Biochemist: The target is the protein tumorous testis, from the melanogaster group of fruit flies.

Target sequence: MDFESKYCTSQVNGTITITTRKVLDENLKSLLDEGKGELFLSCIPRNHSCSPRWIVEVASELGEVYIMRYKIDFSGNSRGYAYLQYINVDLKESAMQYLPMRFRQLCMCLRVEPSTNNRELVLKNVESSLRPWQVYQEMLKIHPFTIVRVYEYQLDQFFYIFEYRNNDSAASAHQRVRNSIRKFGEHAHISWLTAENILSRASGSFCFQREVSQNRTRRVPPRQKGCFKF

Starting minibinder: MEEDLVMIIPSKDGKRFYIFAVDSDGDYWEFIVDADKIDKAKEFMKKEFGSNPKLRSLYLLMMERLEKVIEKVKQ

Computed backbone of the complex, before any changes:
Amino acid sequence: MDFESKYCTSQVNGTITITTRKVLDENLKSLLDEGKGELFLSCIPRNHSCSPRWIVEVASELGEVYIMRYKIDFSGNSRGYAYLQYINVDLKESAMQYLPMRFRQLCMCLRVEPSTNNRELVLKNVESSLRPWQVYQEMLKIHPFTIVRVYEYQLDQFFYIFEYRNNDSAASAHQRVRNSIRKFGEHAHISWLTAENILSRASGSFCFQREVSQNRTRRVPPRQKGCFKF
Amino acid sequence: MEEDLVMIIPSKDGKRFYIFAVDSDGDYWEFIVDADKIDKAKEFMKKEFGSNPKLRSLYLLMMERLEKVIEKVKQ
């Protein structure tokens, strides 16, 4: 079977994406879309000697590829890294052994590591006049997220953890939030969730918001009708 | 018409609840409720929201989510 019959190639916002045409059951697709089994490829030459297609063809020697996301600059040159994911998530460990060896045999020095799977952002020091539901709406305008968790860290002061569908979505949101960070307050900042932060919030309070599947905001500015204390 | 939105956030020590409620018309309310006053706050919400046909869906959503948050805080 040729490449075009197995894969669909697209290019959006500095990413060349190669995706399987294979129809997968929805449970498996959901698991894969969360980034399970994702690998991080680095040391990709800036020139075109390691094309997106070539990488997928080599990776396909081990098993069927679900998706590869190849990062490029505005000139179409490699930014030196890509994300690769097999349909069979159990191939991750084998791929970390097989692919570096195989690339070396083909005279390339690509590295293969587990993806960090960073898809959560932390928003802190939001000005107190901006209430949690307003923060929810502003972040939704910037980029759709799947879940937001809200924690009180001091009296009437909150921090927010936004979880995105995948790393690309989180990275896009991160950049756009940084460009408009002042709307959240003079001292507001956005960062990636780190392992150190997980334990400090594990015993805390949180608020679930269900998946947001659409980029929808209110047409009319909200009007406060009351604030009640008990 | 837009969807109702309810966010319920317990305080760090679990002794207070922040309730943010926005109806489909964009009107919103905030409630700050001490944990030992939950029943009093629920009675107020039943009177002011539950009896009003336009706000009843928002009231039901607040009650559903508040119960879930209270249960989580107990764990």

Structural biologist: Nothing here is measured; all structures and effects on binding are a model's predictions.

Biochemist: What does changing the binder's aspartate 34 to glutamate do? It rests against the target's Phe230, and their backbones hydrogen-bond.

Structural biologist: Predicted binding is essentially unchanged, so the start remains our baseline. Glutamate loses the packing but keeps the backbone bond, which probably matters more.

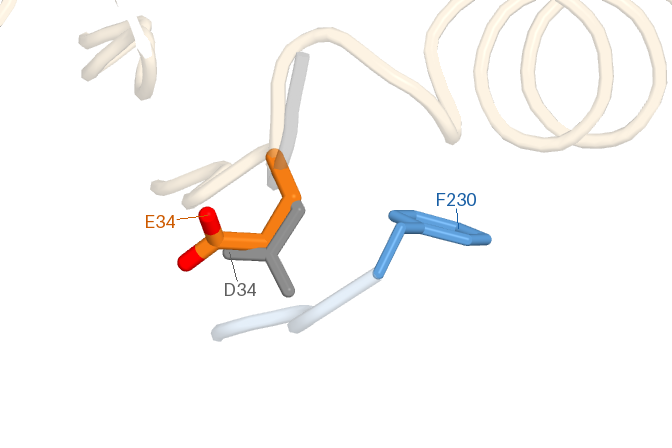
Aspartate 34 to glutamate beside Phe230, with the old side chain gray, the new orange and the target blue. Throughout, dashed lines are the polar contacts of just the one model drawn; the discussion ignores those that don't recur across predictions.

Biochemist: And lysine 37 to leucine with alanine 41 to proline? Both touch target Phe230.

Structural biologist: That design ranks lower. Proline still meets Phe230, while leucine finds no lasting contact. Proline may also strain the binder's first helix, but either substitution could be responsible.

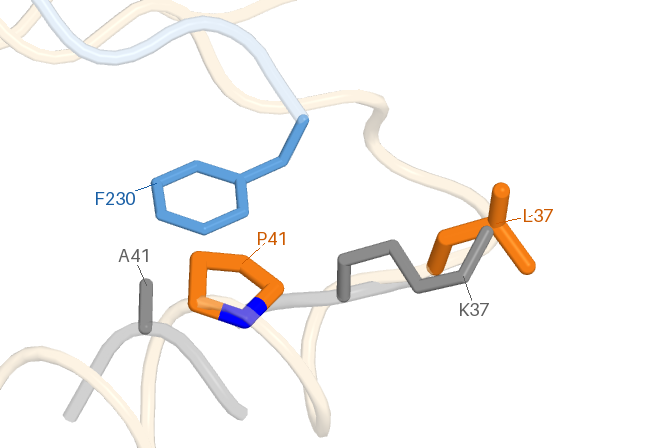
Lysine 37 to leucine and alanine 41 to proline, near target Phe230.

Biochemist: Lysine 72, in the second helix, lies against target Phe206. What about lysine 72 to glutamate?

Structural biologist: It scores about level with the baseline. Glutamate only grazes target Phe208, and the tolerated reversal suggests charge matters little here.

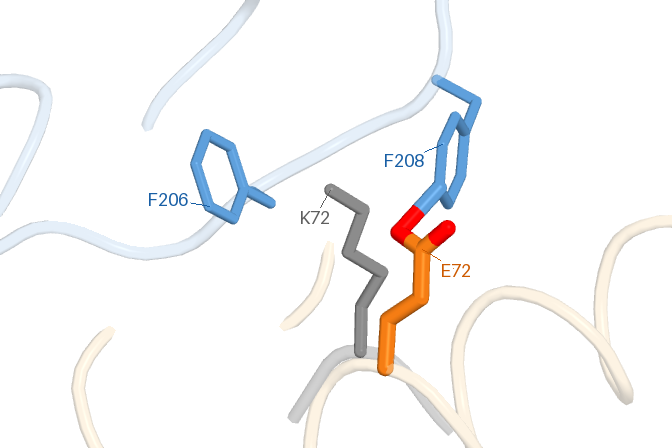
Lysine 72 to glutamate, with target Phe206 and Phe208.

Biochemist: What of leucine 5 to methionine, in a loop contacting target Tyr136?

Structural biologist: Computed binding holds steady. Methionine reaches target Trp133 as well as Tyr136, apparently without benefit.

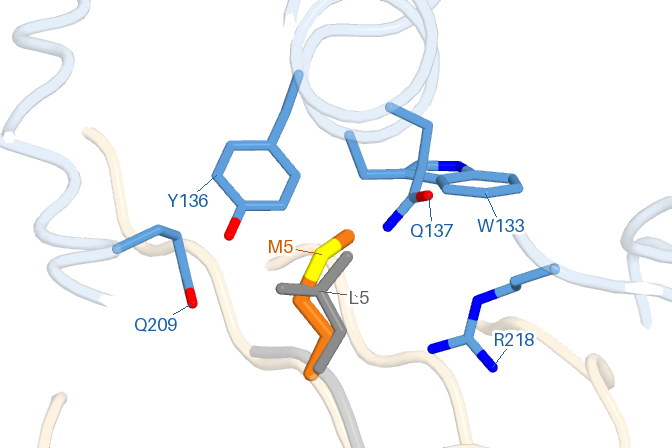
Leucine 5 to methionine, near target Trp133 and Tyr136.

Biochemist: Take proline 10 to isoleucine with isoleucine 32 to phenylalanine. The proline touches target Ser205; position 32 contacts target Lys229 and pairs with the backbone of Phe228 and Phe230.

Structural biologist: Predicted binding is greatly reduced, and the binder cannot be placed reliably. A bulky ring might disrupt the third strand's pairing with the target, though the substitutions' effects are inseparable here.

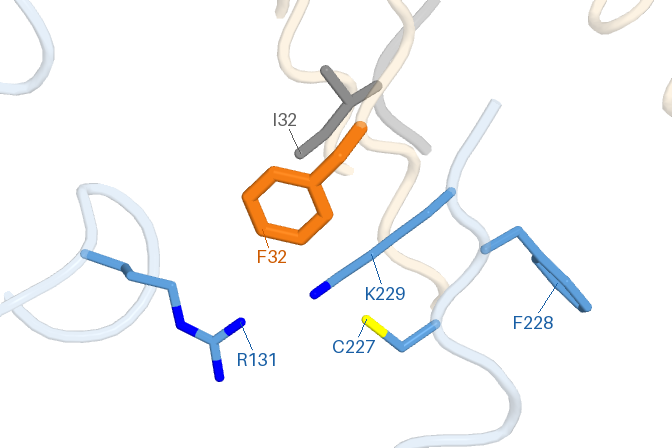
Isoleucine 32 to phenylalanine, among target Arg131, Cys227, Phe228 and Lys229.

Biochemist: How about isoleucine 9 to valine? This first-strand residue nestles against target Pro132, Val150 and Phe158.

Structural biologist: The ranking hardly moves. Valine keeps the latter two and trades Pro132 for target Tyr151, so a smaller hydrophobic side chain seems sufficient.

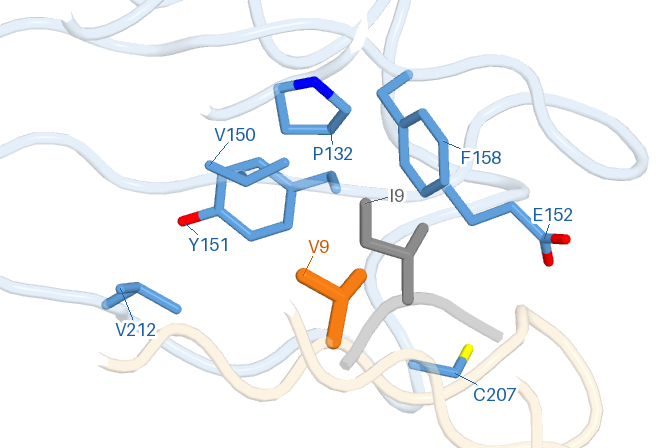
Isoleucine 9 to valine, with target Pro132, Val150, Tyr151 and Phe158.

Biochemist: And glutamate 2 to glycine with lysine 72 to methionine? The glutamate, in a loop, forms a salt bridge with target Arg218; the lysine meets target Phe206.

Structural biologist: This design scores above the start and becomes the baseline. Both new residues merely brush those partners, while binder Ser24 gains a backbone hydrogen bond to Arg218. Glycine's flexibility may let the terminus settle, but neither substitution can be credited alone.

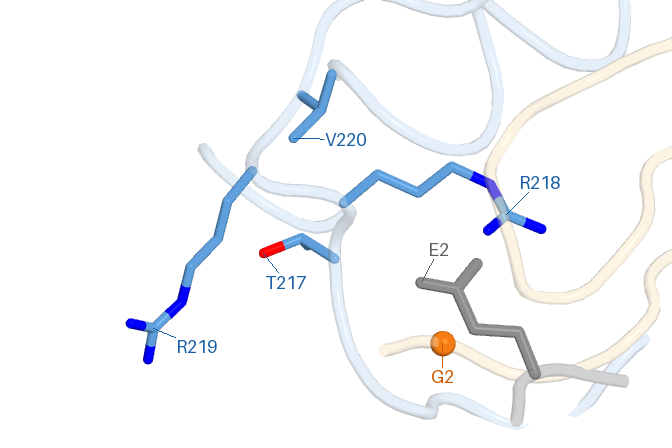
Glutamate 2 to glycine, near target Arg218 and its neighbours.

Biochemist: Consider tyrosine 28 to tryptophan with glutamate 30 to leucine. Both pair with the target's backbone. The tyrosine also contacts target Trp133 and Pro222 through Gln224; the glutamate touches target Cys227 and forms a salt bridge with Arg131.

Structural biologist: Computed binding goes down sharply, leaving no trustworthy complex. Crowding by tryptophan, loss of the charge pair, or both could unseat the third strand.

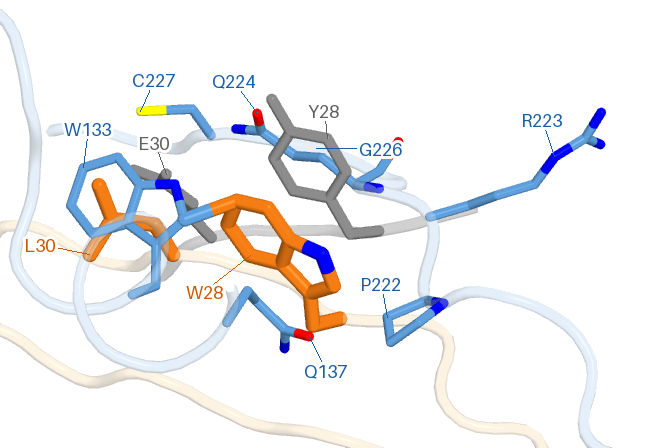
Tyrosine 28 to tryptophan and glutamate 30 to leucine, near target Trp133, Pro222, Gln224 and Cys227.

Biochemist: What about serine 11 to tyrosine, in a loop, with valine 73 to phenylalanine, in the second helix? They lightly touch target Glu152 and Phe206, respectively.

Structural biologist: The pair ranks far lower, with its placement uncertain. Perhaps one site or both lack room for an aromatic ring.

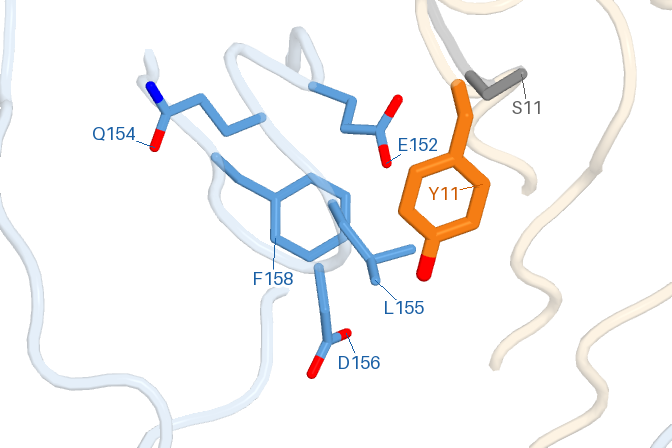
Serine 11 to tyrosine, overlaid on the earlier pose, near target Glu152, Asp156 and Phe158.

Biochemist: And alanine 41 to tyrosine with phenylalanine 44 to methionine? Both meet target Phe230 from the first helix, and position 44 also meets Phe228.

Structural biologist: The design is inferior by the score. Both still contact Phe230, but methionine misses Phe228 and the binder shifts. Together they probably fit this aromatic pair less well.

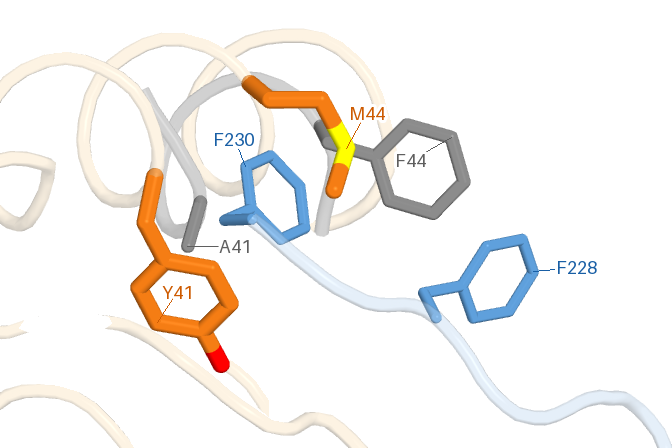
Alanine 41 to tyrosine and phenylalanine 44 to methionine, with target Phe228 and Phe230.

Biochemist: Back at target Pro132, Val150 and Phe158, what does isoleucine 9 to lysine do?

Structural biologist: It scores far below the baseline, with no dependable binding mode. Since valine is tolerated, the likely cost is burying a charge in a hydrophobic patch.

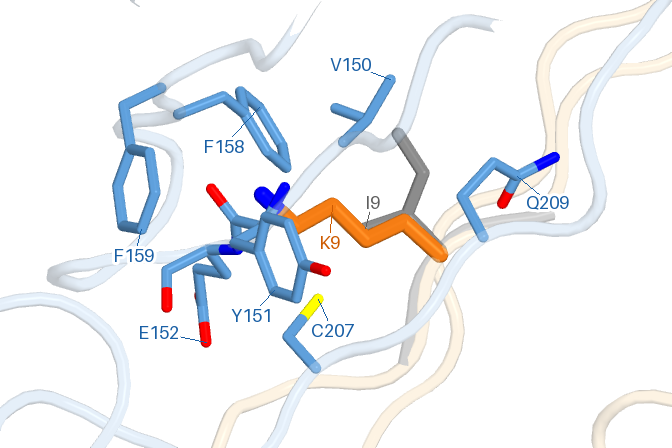
Isoleucine 9 to lysine, overlaid on the earlier pose, near target Val150 and Phe158.

Biochemist: How about methionine 7 to phenylalanine with alanine 41 to methionine? Position 7, in the first strand, touches target Pro132 and Trp133; position 41 touches target Phe230.

Structural biologist: Predicted binding is much reduced. Position 41 keeps its partner, but the new ring sits against target Tyr136, Val150 and Phe208 instead, and binder Phe20 loses Trp133. That repacking may be costly, though the larger residue at 41 could contribute.

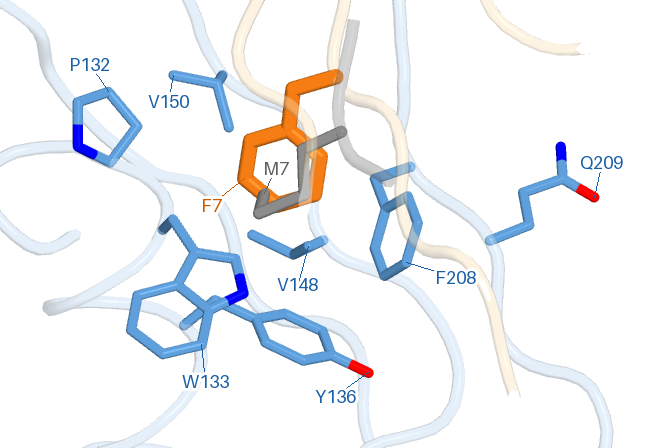
Methionine 7 to phenylalanine, among target Pro132, Trp133, Tyr136, Val150 and Phe208.

Biochemist: Take leucine 5 to methionine with tyrosine 18 to glutamate. The leucine contacts target Tyr136. The tyrosine, in the second strand, lies against target Glu152, Asp156 and Phe158, hydrogen-bonding to Glu152 and the Asp156 backbone.

Structural biologist: It ranks far lower, and no convincing complex emerges. The methionine alone is neutral in the starting design, which points to glutamate, probably repelled by the acidic residues and unable to replace the ring.

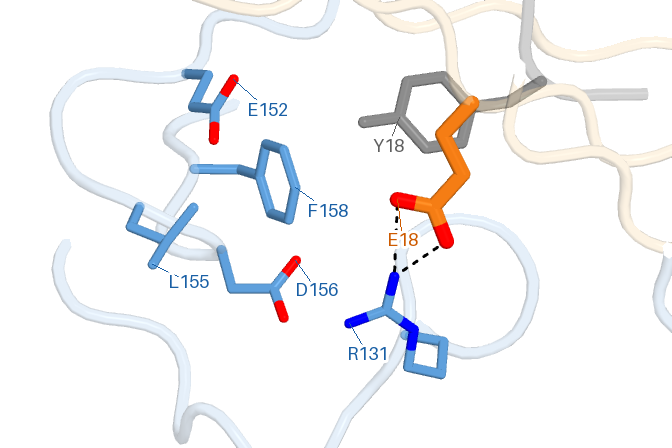
Tyrosine 18 to glutamate, with target Glu152, Asp156 and Phe158.

Biochemist: And arginine 65 to lysine? This second-helix residue has no consistent target contact.

Structural biologist: Computed binding goes down. Lysine skims target Arg210 and binder Met7 loses target Trp133, but the contacts offer no clear explanation.

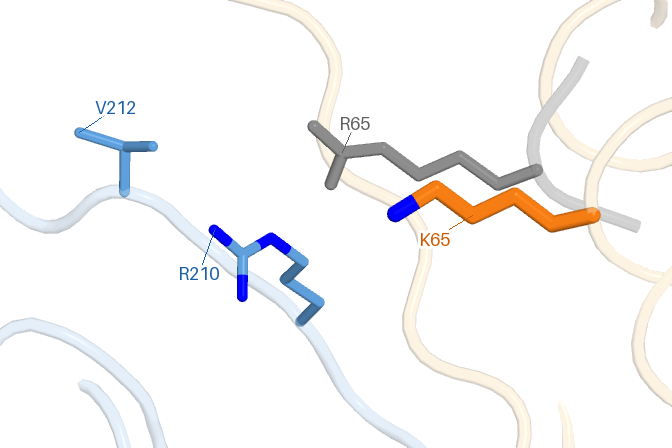
Arginine 65 to lysine, near target Arg210 and Val212.

Biochemist: What of lysine 40 to isoleucine, in the first helix against target Phe230?

Structural biologist: That scores below the baseline. The Phe230 contact persists, so the cause is unclear; a beta-branched residue may suit the helix less.

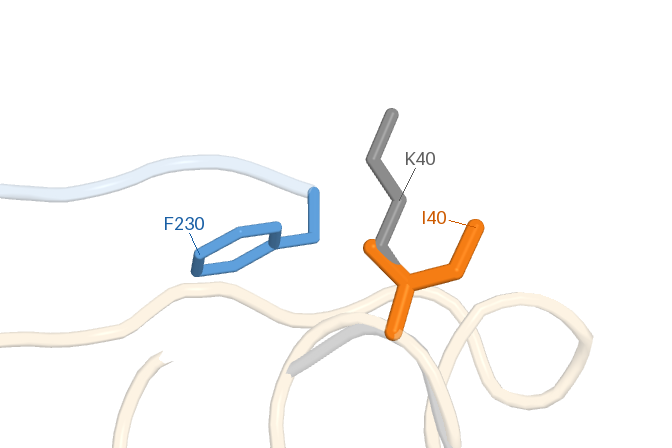
Lysine 40 to isoleucine beside target Phe230, with the old binder overlaid on the new pose.

Biochemist: How does isoleucine 32 to tyrosine fare, where the binder touches target Lys229 and pairs with Phe228 and Phe230?

Structural biologist: It is far inferior by the score, with no reliable placement. Alongside the earlier design carrying phenylalanine here, this suggests aromatic rings fit poorly.

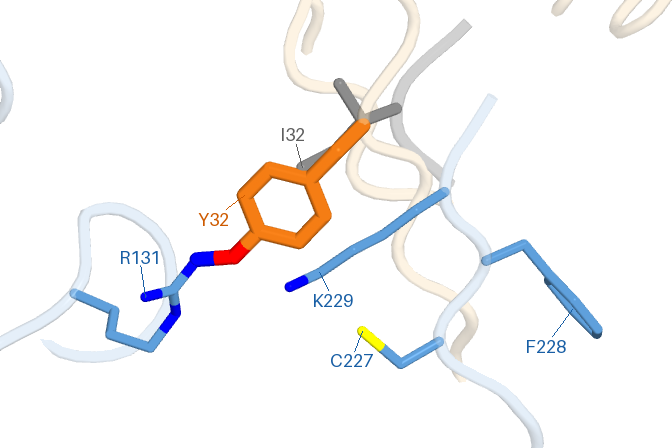
Isoleucine 32 to tyrosine, among target Arg131, Cys227, Phe228 and Lys229.

Biochemist: And tryptophan 29 to serine? This third-strand residue leans on target Lys225.

Structural biologist: Predicted binding is improved, making this the baseline. Serine only brushes target Lys225, Gly226 and Phe228. Elsewhere, binder Asp4 gains a salt bridge with target Arg210, binder Met7 replaces Leu5 against target Tyr136, and backbone hydrogen bonds to target Arg218 and Arg223 are lost. Shedding bulk may let the interface settle differently.

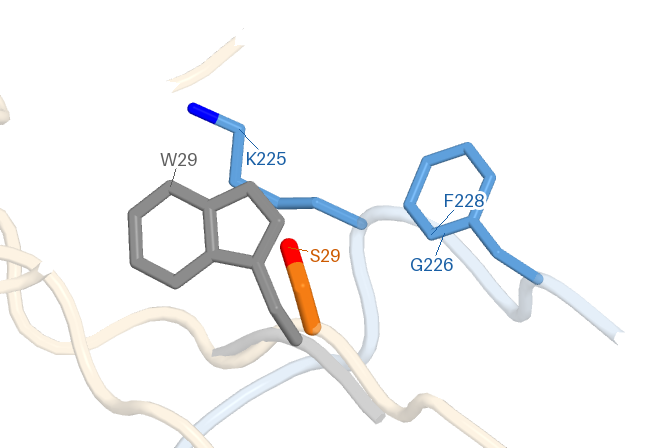
Tryptophan 29 to serine, with target Lys225, Gly226 and Phe228.

Biochemist: Which design is best overall?

Structural biologist: That one, combining glutamate 2 to glycine, tryptophan 29 to serine and lysine 72 to methionine. It ranks far higher than the start, with a confidently predicted interface.

Its sequence: MGEDLVMIIPSKDGKRFYIFAVDSDGDYSEFIVDADKIDKAKEFMKKEFGSNPKLRSLYLLMMERLEKVIEMVKQ

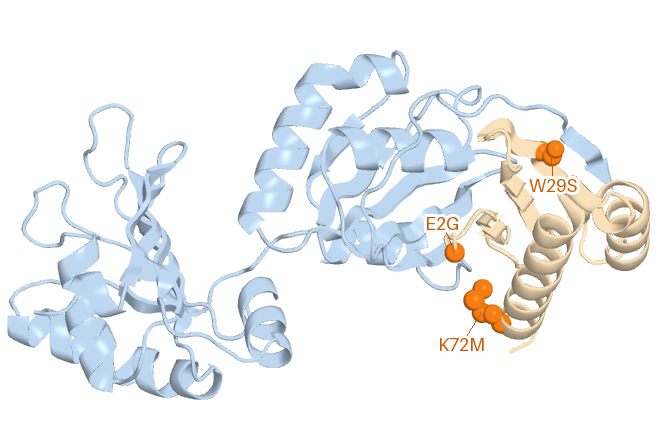
The final complex, with the target pale blue, the binder pale orange and the substituted side chains as orange spheres.

Biochemist: So what does this target want from a binder?

Structural biologist: The predictions favor a strand, binder positions 28 to 34, that pairs with the target's backbone between Arg223 and Phe230. Along it they favor a small residue at 29, isoleucine over an aromatic at 32, and keeping binder Tyr28 and Glu30, which are only changed together.

They also favor an aliphatic side chain at 9 against target Val150 and Phe158, and tyrosine at 18 beside target Glu152 and Asp156. Paired substitutions suggest, less firmly, keeping methionine at 7, along with alanine at 41 and phenylalanine at 44 by target Phe230.

Avoid lysine at 9, an acid at 18 and added rings at both 11 and 73, and retain binder Lys40 and Arg65. Positions 5, 34 and 72 appear more forgiving.